The chemical problem here is how to grip a helix that displays methionines and threonines, with charged and polar groups around its edges and a stretch of exposed backbone at its end. A binder has to cover the greasy side chains while leaving the polar groups with partners or with water. The site belongs to a PTS EIIA type-4 domain-containing protein from Solobacterium, and the design is an 86-residue minibinder.

Target sequence: MTQIVLCGHGHYGTSTLESIHMLAGDVDSYSAVDFTKEMDMNQLQAEIEKLLHAFKDETILFVCDIANGTPFKICCMETTMHANVYVLAGVNLAAILETVFGDKDDLHALISTMENVTKESILSYPKK

Starting binder: DKEVEYKNPKELVDRLVDPYKIVGDEAMVENYAGRAVVYMARQNGLKPEDVAKQAIEEVKKKPGLDPEIRKTMIRIFEKVLEEVRQ

Backbone model:
């Protein structure tokens, strides 16, 4: 079973989780870790390791706010120590919501779906 | 299939090079390389110093590695070697 962990700067994680709960109700496979301005890198690393321990028997997909930030980098480095860890960054809320009713047992398909939904759900108005 | 098992220095090196290509943060990679060296040494009844030396040799001989990445990874494991000697 795949756990989706929302991990980003400020309150990206907890605010995104709140939006998921608002739009899709209570869901069990979603967690959040925030990298707030009061934290240093070691504190974030410790919070991530705590989650990895809690979910040691599951597949873990970290969904990070931006690809080149500290949360993303730490999550990527955790793959050197944990075979059950995967990282995705830069997807939007529509993509994350799509996973609520999706098959989380196929991680490759899950990631591909989020990439496609992110690209296809961007819309501007008025059109140029 | 949850925790990584480092059976030899080549696997350790291979596992660190790919994230480094994405992350590009030498200090962060050094931290995880140090942890991996100690962990592999413990798993296999080896001295961390010997694992770090073997990792350096694996980086030097790894085929197809970008020269700047090779140089940086050697520097990283040299720092780990100095750390574990203390």
């Amino acid at each position: 079973m795949t756990q989706i962990v929302l991990c980003g700067h400020g309150h990206y994680g907890t605010s995104t989780l709140e939006s998921i709960h608002m739009l899709a109700g209570d869901v069990d496979s979603y967690s959040a870790v925030d990298f707030t301005k009061e934290m240093d890198m070691n504190q974030l690393q410790a919070e991530i390791e705590k989650l990895l321990h809690a979910f040691k028997d599951e597949t873990i997909l970290f969904v990070c706010d931006i690809a080149n930030g500290t949360p993303f980098k730490i999550c990527c480095m955790e793959t050197t120590m944990h075979a059950n860890v995967y990282v995705l960054a830069g997807v939007n809320l529509a993509a994350i919501l799509e996973t609520v009713f999706g098959d989380k047992d196929d991680l490759h398909a899950l990631i591909s779906t989020m990439e496609n939904v992110t690209k296809e759900s961007i819309l501007s108005y008025p059109k140029k | 299939d949850k925790e990584v098992e480092y059976k030899n220095p080549k696997e350790l090196v291979d596992r660190l090079v790919d994230p480094y290509k994405i992350v590009g943060d030498e200090a962060m990679v050094e931290n995880y390389a140090g942890r991996a060296v100690v962990y592999m040494a413990r798993q296999n009844g080896l001295k961390p110093e010997d694992v770090a030396k073997q990792a350096i040799e694996e980086v030097k001989k790894k085929p197809g590695l970008d020269p700047e990445i090779r140089k940086t990874m050697i520097r990283i494991f040299e720092k780990v070697l100095e750390e574990v000697r203390q």

The structures and all effects on binding come from a prediction model, so they are plausible estimates and not measurements.

At the start, the binder's N-terminal loop runs along the target from Thr80 to Asn84, making backbone hydrogen bonds. Its first helix lies against target Phe72, Lys73, Met77 and Thr80, while its second covers Met77 and Met81 and reaches across to Gln45 and Glu49. Each variant is made from the parent sequence, meaning the best design so far, and compared with it.

V23S is predicted to weaken binding. Val23, in the binder's first helix, rests against target Lys73 and Met77. Serine stays with Lys73 and adds a hydrogen bond involving the backbone, but it loses Met77. Although binder Tyr32 also settles against target Gln45, the gains apparently do not repay the lost nonpolar cover on the methionine.

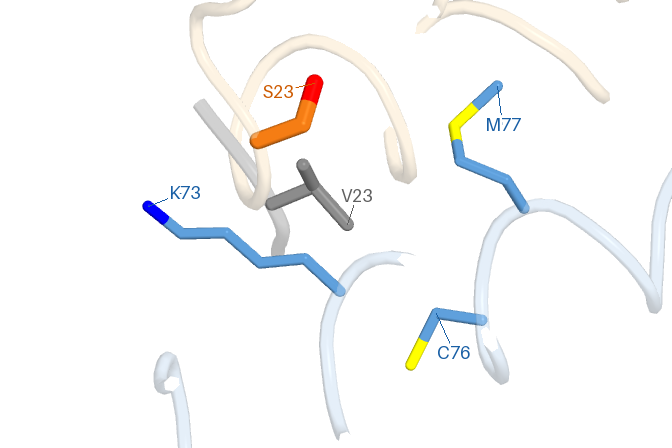
V23S, with the old side chain in gray, the new one in orange, and target Lys73, Cys76 and Met77 in blue. Dashes in these pictures mark polar contacts in a single prediction; the text goes by what most predictions agree on, which may be fewer bonds.

The double swap D25E/N31E scores above the parent sequence. Asp25, in the loop between the binder's first two helices, only grazes target Lys73, whereas glutamate, one methylene longer, lies along the lysine and forms a salt bridge. In the second helix, Asn31 hardly reaches target Gln45, and Glu31 hydrogen-bonds to it. Extra reach plausibly helps in both places, though the credit cannot be divided. Both swaps are carried forward.

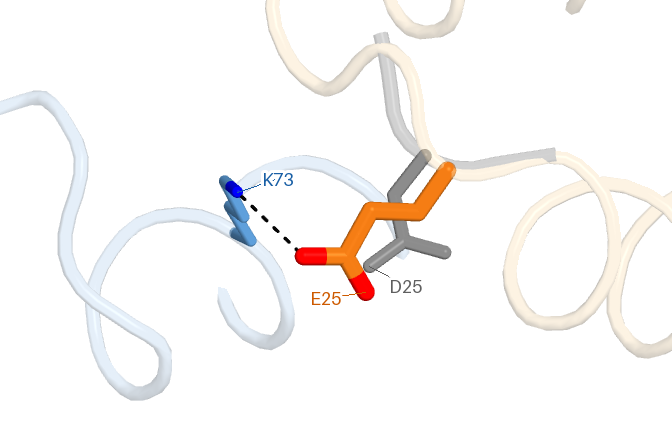
The D25E swap beside target Lys73.

With M28I, predicted binding weakens. Met28, in the binder's second helix, spreads over target Lys73, Ile74 and Met77; isoleucine gives these up and meets Met41 instead. Both side chains are hydrophobic, so shape is the likely issue: a long, flexible chain can follow this surface where a shorter, beta-branched one cannot.

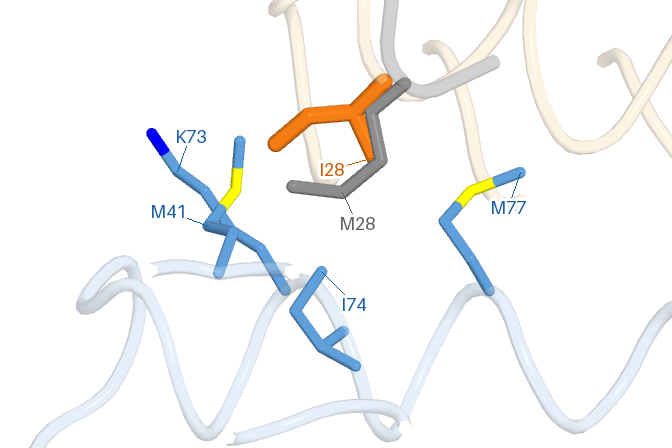
M28I among target Met41, Lys73, Ile74 and Met77.

L16A, in the first helix, scores below the parent sequence. Binder Leu16 leans on target Thr80, and alanine is almost out of range. Trimming the side chain to a methyl group probably leaves a gap beside the threonine.

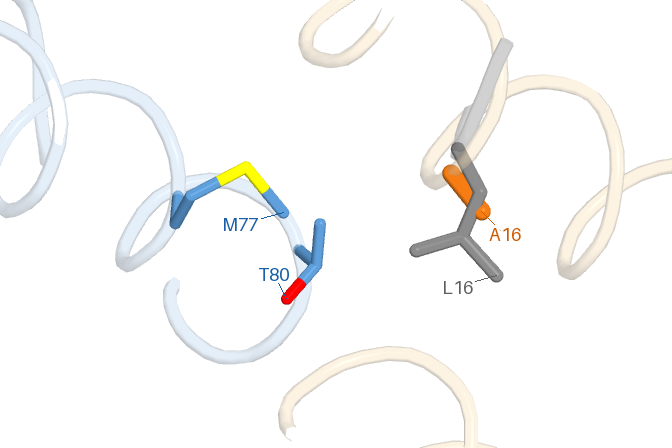
L16A next to target Met77 and Thr80.

L16Y at the same position is predicted to weaken binding greatly. The binder can no longer be placed reliably on the target, so there are no new contacts to interpret. A reasonable inference is that the rigid phenol ring does not fit the space leucine occupies near target Thr80.

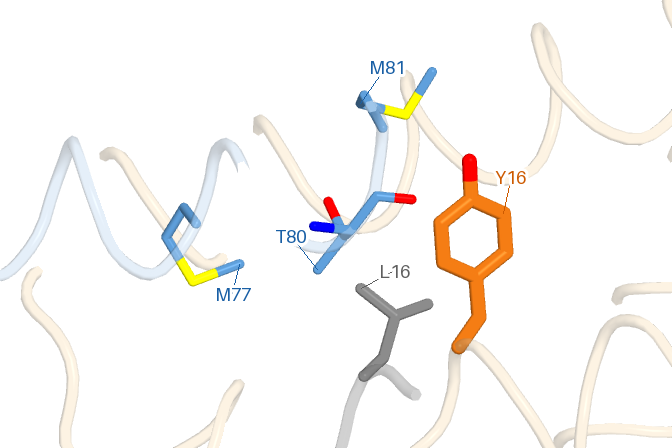
The L16Y variant laid onto the parent's pose, with target Met77, Thr80 and Met81.

D1E/E31Y scores far below the parent sequence. Before the swaps, binder Asp1 just brushes target Asp57, and binder Glu31 hydrogen-bonds to target Gln45; afterwards, no dependable complex is predicted. Replacing that carboxylate with a bulky ring could disturb the second helix's approach, but the change at the N-terminus cannot be excluded as a cause.

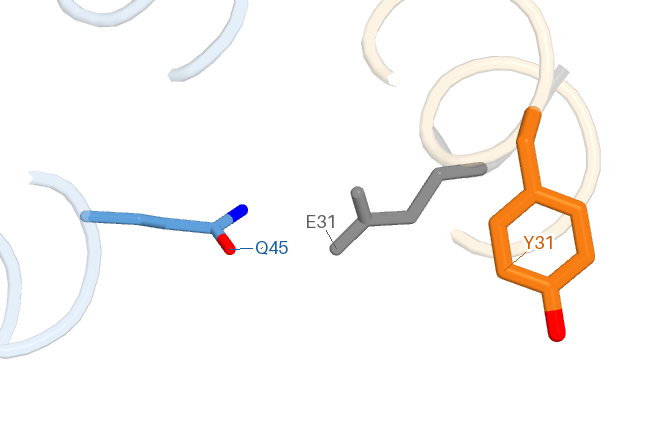
E31Y near target Gln45, with the variant superimposed on the parent's pose.

For V23Y/M28T, the prediction is much weaker binding. Binder Val23 and Met28 together cover target Lys73, Ile74 and Met77. Tyr23 makes only glancing contact with Lys73, and Thr28 scarcely reaches Met41, Ile74 or Met77. Binder Glu25 picks up target Met41, but much of the hydrophobic cover is gone. Tyrosine may be too large and threonine too short, and this variant cannot tell us which matters more.

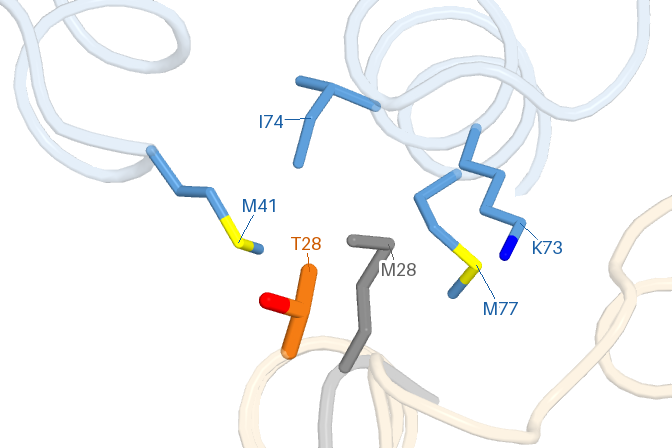
M28T with target Met41, Lys73, Ile74 and Met77.

Y32R falls far below the parent sequence. Tyr32, in the binder's second helix, lies against target Met77 and Glu78 while hydrogen-bonding to Gln45 and Glu78. Arginine might seem a natural partner for that glutamate, yet it leaves the binder's position uncertain. Presumably a flexible, charged chain cannot replace a flat ring that holds a hydroxyl at a fixed distance.

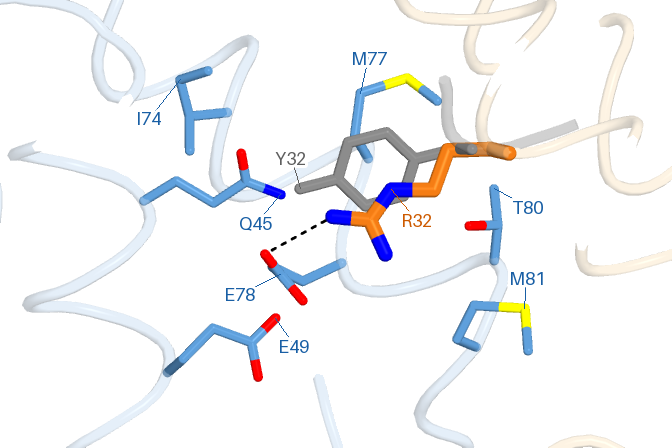
Y32R and its target neighbours, including Gln45, Glu49, Met77 and Glu78.

R15K/E83K leaves predicted binding about unchanged, and the parent sequence is kept. Arg15, in the binder's first helix, hydrogen-bonds to the backbone of target Thr79; lysine loses that bond and merely skims Thr80. Binder Tyr39 also slips off target Met81. Binder position 83, in the fourth helix, has no lasting contact with the target as either residue. The arginine's bond therefore looks dispensable, unless the second swap compensates indirectly.

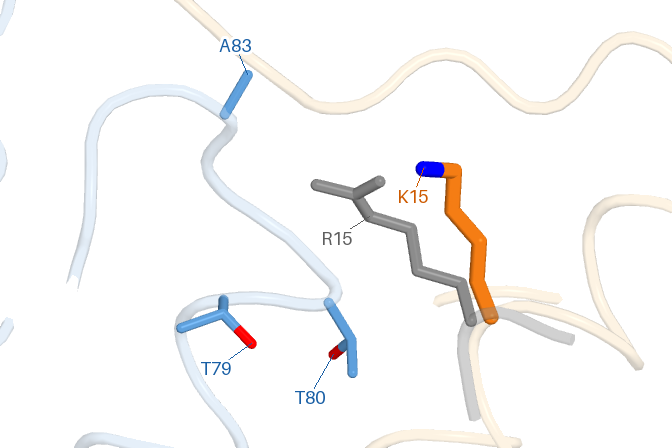
R15K alongside target Thr79, Thr80 and Ala83.

V4T, in the N-terminal loop, is predicted to weaken binding. Binder Val4 nestles against target Met81, His82 and Ala83, and its backbone hydrogen-bonds to that of Met81. Threonine keeps both interactions with Met81 and adds hydrogen bonds to the backbone of Thr80, His82 and Ala83, but loses the close packing with the latter two. The side chains are nearly the same shape, so the likely cost is stripping water from a hydroxyl where a methyl used to sit.

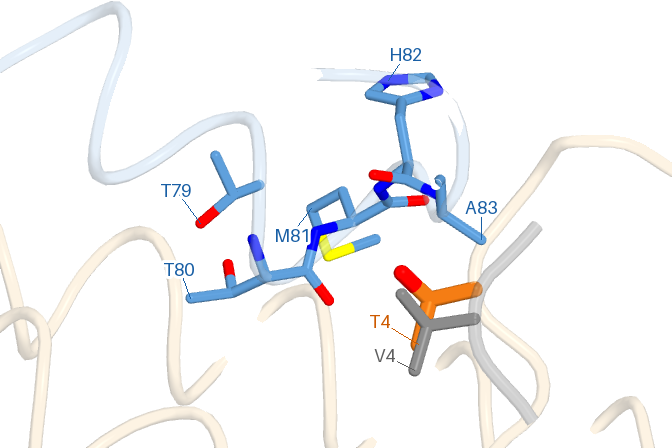
V4T against the target stretch from Thr79 to Ala83.

D1S scores above the parent sequence and is carried forward. The binder's first residue makes only fleeting contact either way, with target Asp57 as aspartate and with Asn84 as serine. Removing a negative charge near Asp57 may ease some repulsion, but the contacts do not really explain the gain.

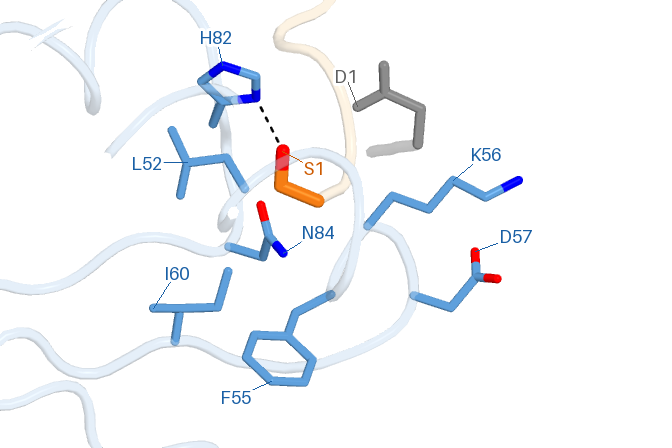
D1S, with the old binder laid onto the new pose, near target Lys56, Asp57, His82 and Asn84.

The pair E3Y/R15Y is predicted to weaken binding. In the binder's N-terminal loop, Tyr3 lies against target Met81 and His82, which Glu3 hardly engages. Meanwhile Tyr15 loses the arginine's hydrogen bond to target Thr79 and only grazes Thr80, and binder Lys2 no longer rests on target Asn84. Since losing the Thr79 bond is tolerated in R15K/E83K, ring bulk or a shifted loop seems a likelier cause, though neither swap is isolated.

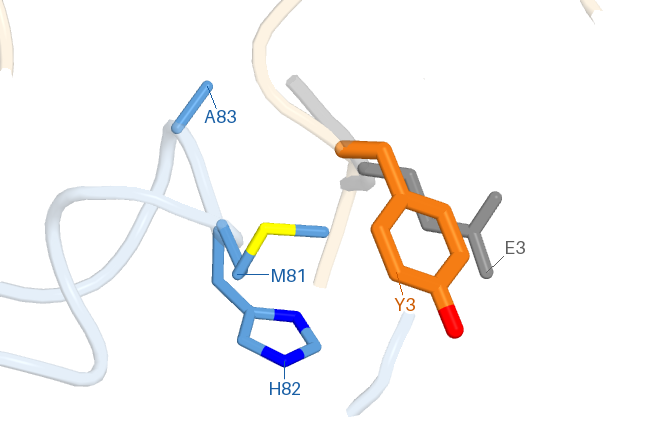
E3Y beside target Met81, His82 and Ala83.

Y32Q scores far below the parent sequence. Glutamine could in principle hydrogen-bond to target Gln45 or Glu78 as binder Tyr32 does, but no trustworthy arrangement of the two proteins emerges. It is shorter and has no ring to lay over target Met77, which suggests that hydrogen-bonding ability alone is insufficient.

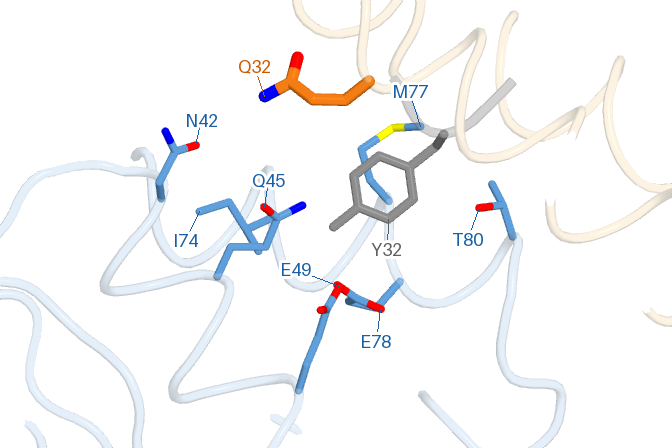
The Y32Q variant overlaid on the parent's pose, with target residues including Gln45, Met77 and Glu78.

Y32N is predicted to weaken binding sharply as well, and again the binder's placement is unresolved. Asparagine has even less reach toward the tyrosine's partners, target Gln45 and Glu78. Taken with arginine and glutamine, it points to a need for the ring, perhaps together with its hydroxyl; none of these swaps separates the two.

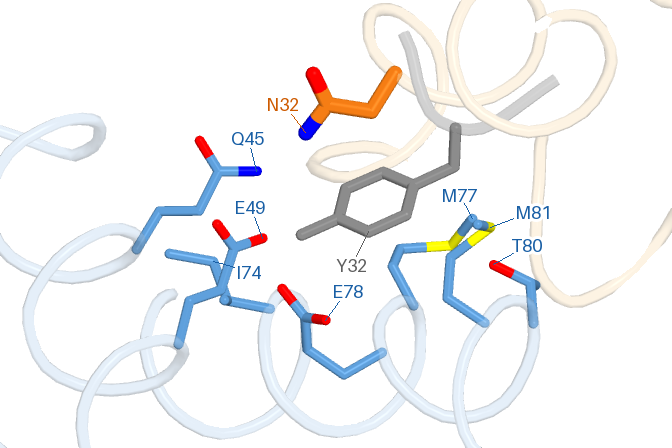
Y32N set onto the parent's pose, near target Gln45, Met77, Glu78 and Met81.

With L16F, the design scores far below the parent sequence. Binder Leu16's contact with target Thr80 gives way to a complex too uncertain to read. Phenylalanine behaves like tyrosine here, so the hydroxyl is probably not the trouble. Given that alanine also loses ground, a medium-sized aliphatic chain seems to fit best, either at the interface or within the binder's own fold.

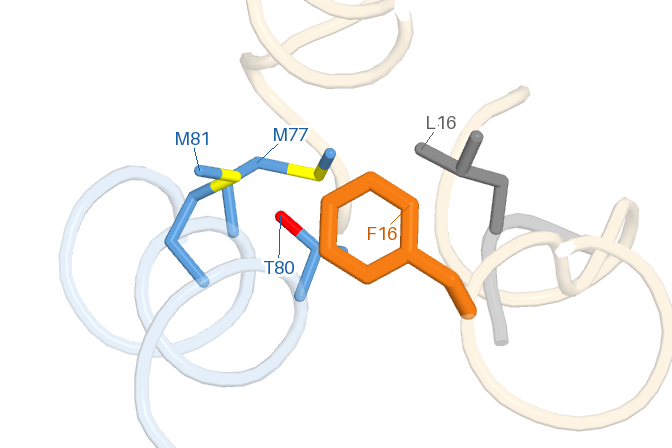
L16F superimposed on the parent's pose, beside target Met77, Thr80 and Met81.

L16Y/R35K is predicted to bind far more weakly. In the parent sequence, Arg35 of the binder's second helix forms a salt bridge with target Glu49 and lies against Met81, while Leu16 meets target Thr80. The variant yields no credible binding geometry. L16Y alone already has this effect, so we learn little about lysine at position 35.

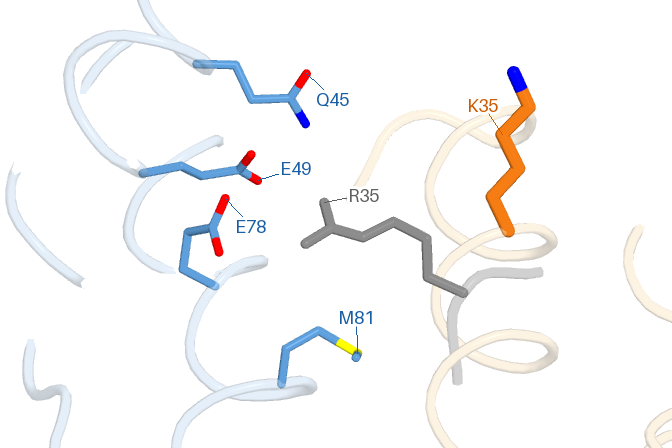
R35K, with the variant laid onto the parent's pose, among target Gln45, Glu49, Glu78 and Met81.

P19V is predicted to strengthen binding and is kept. Pro19, in the binder's first helix, touches target Met77 and Thr80; valine holds both and extends to Cys76, although binder Leu16 loses its contact with Thr80. The wider nonpolar contact may account for the gain, and restoring a backbone NH could also steady the helix.

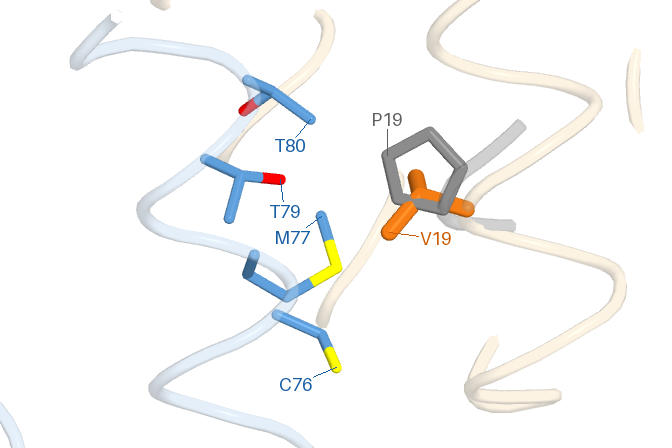
P19V facing target Cys76, Met77, Thr79 and Thr80.

The best design overall thus carries D1S/P19V/D25E/N31E. It scores far above the starting binder, and its interface is predicted with confidence.

Final binder: SKEVEYKNPKELVDRLVDVYKIVGEEAMVEEYAGRAVVYMARQNGLKPEDVAKQAIEEVKKKPGLDPEIRKTMIRIFEKVLEEVRQ

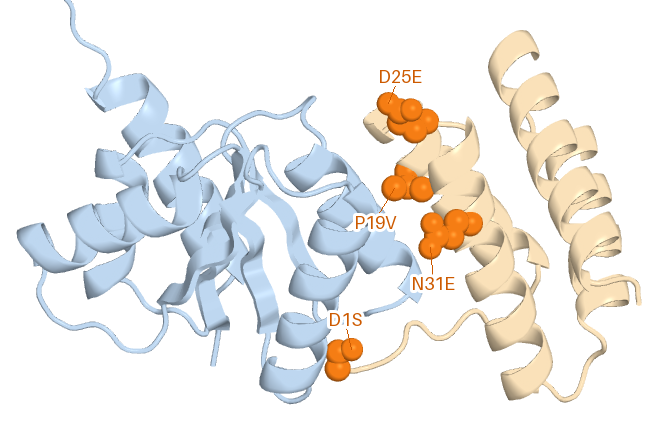
The whole final complex, with the target in pale blue, the binder in pale orange, and the side chains changed by D1S/P19V/D25E/N31E as orange spheres.

For this target, the predictions favor closely fitted nonpolar cover over the helix from Lys73 to Met81. On the binder, that means valines at 19 and 23, a flexible methionine at 28, and tyrosine at 32, which lies over target Met77 and hydrogen-bonds to Gln45 and Glu78. Leucine is the preferred residue among those tried at binder position 16, although its direct contact fades once Val19 is present. In the binder's N-terminal loop, Val4 supplies nonpolar contact while the backbone pairs with target Met81 and Ala83.

Around the rim, the predictions favor long polar side chains: binder Glu25 and Glu31, tested as a pair, reach target Lys73 and Gln45, and binder Arg35 keeps its salt bridge to Glu49. Serine is preferred to aspartate at the binder's N-terminus. The swaps to avoid are aromatic rings or alanine at 16, a shorter branched chain at 28, ringless polar residues at 32, and small hydroxyl-bearing residues at 4 or 23, where extra hydrogen bonds come with weaker predicted binding.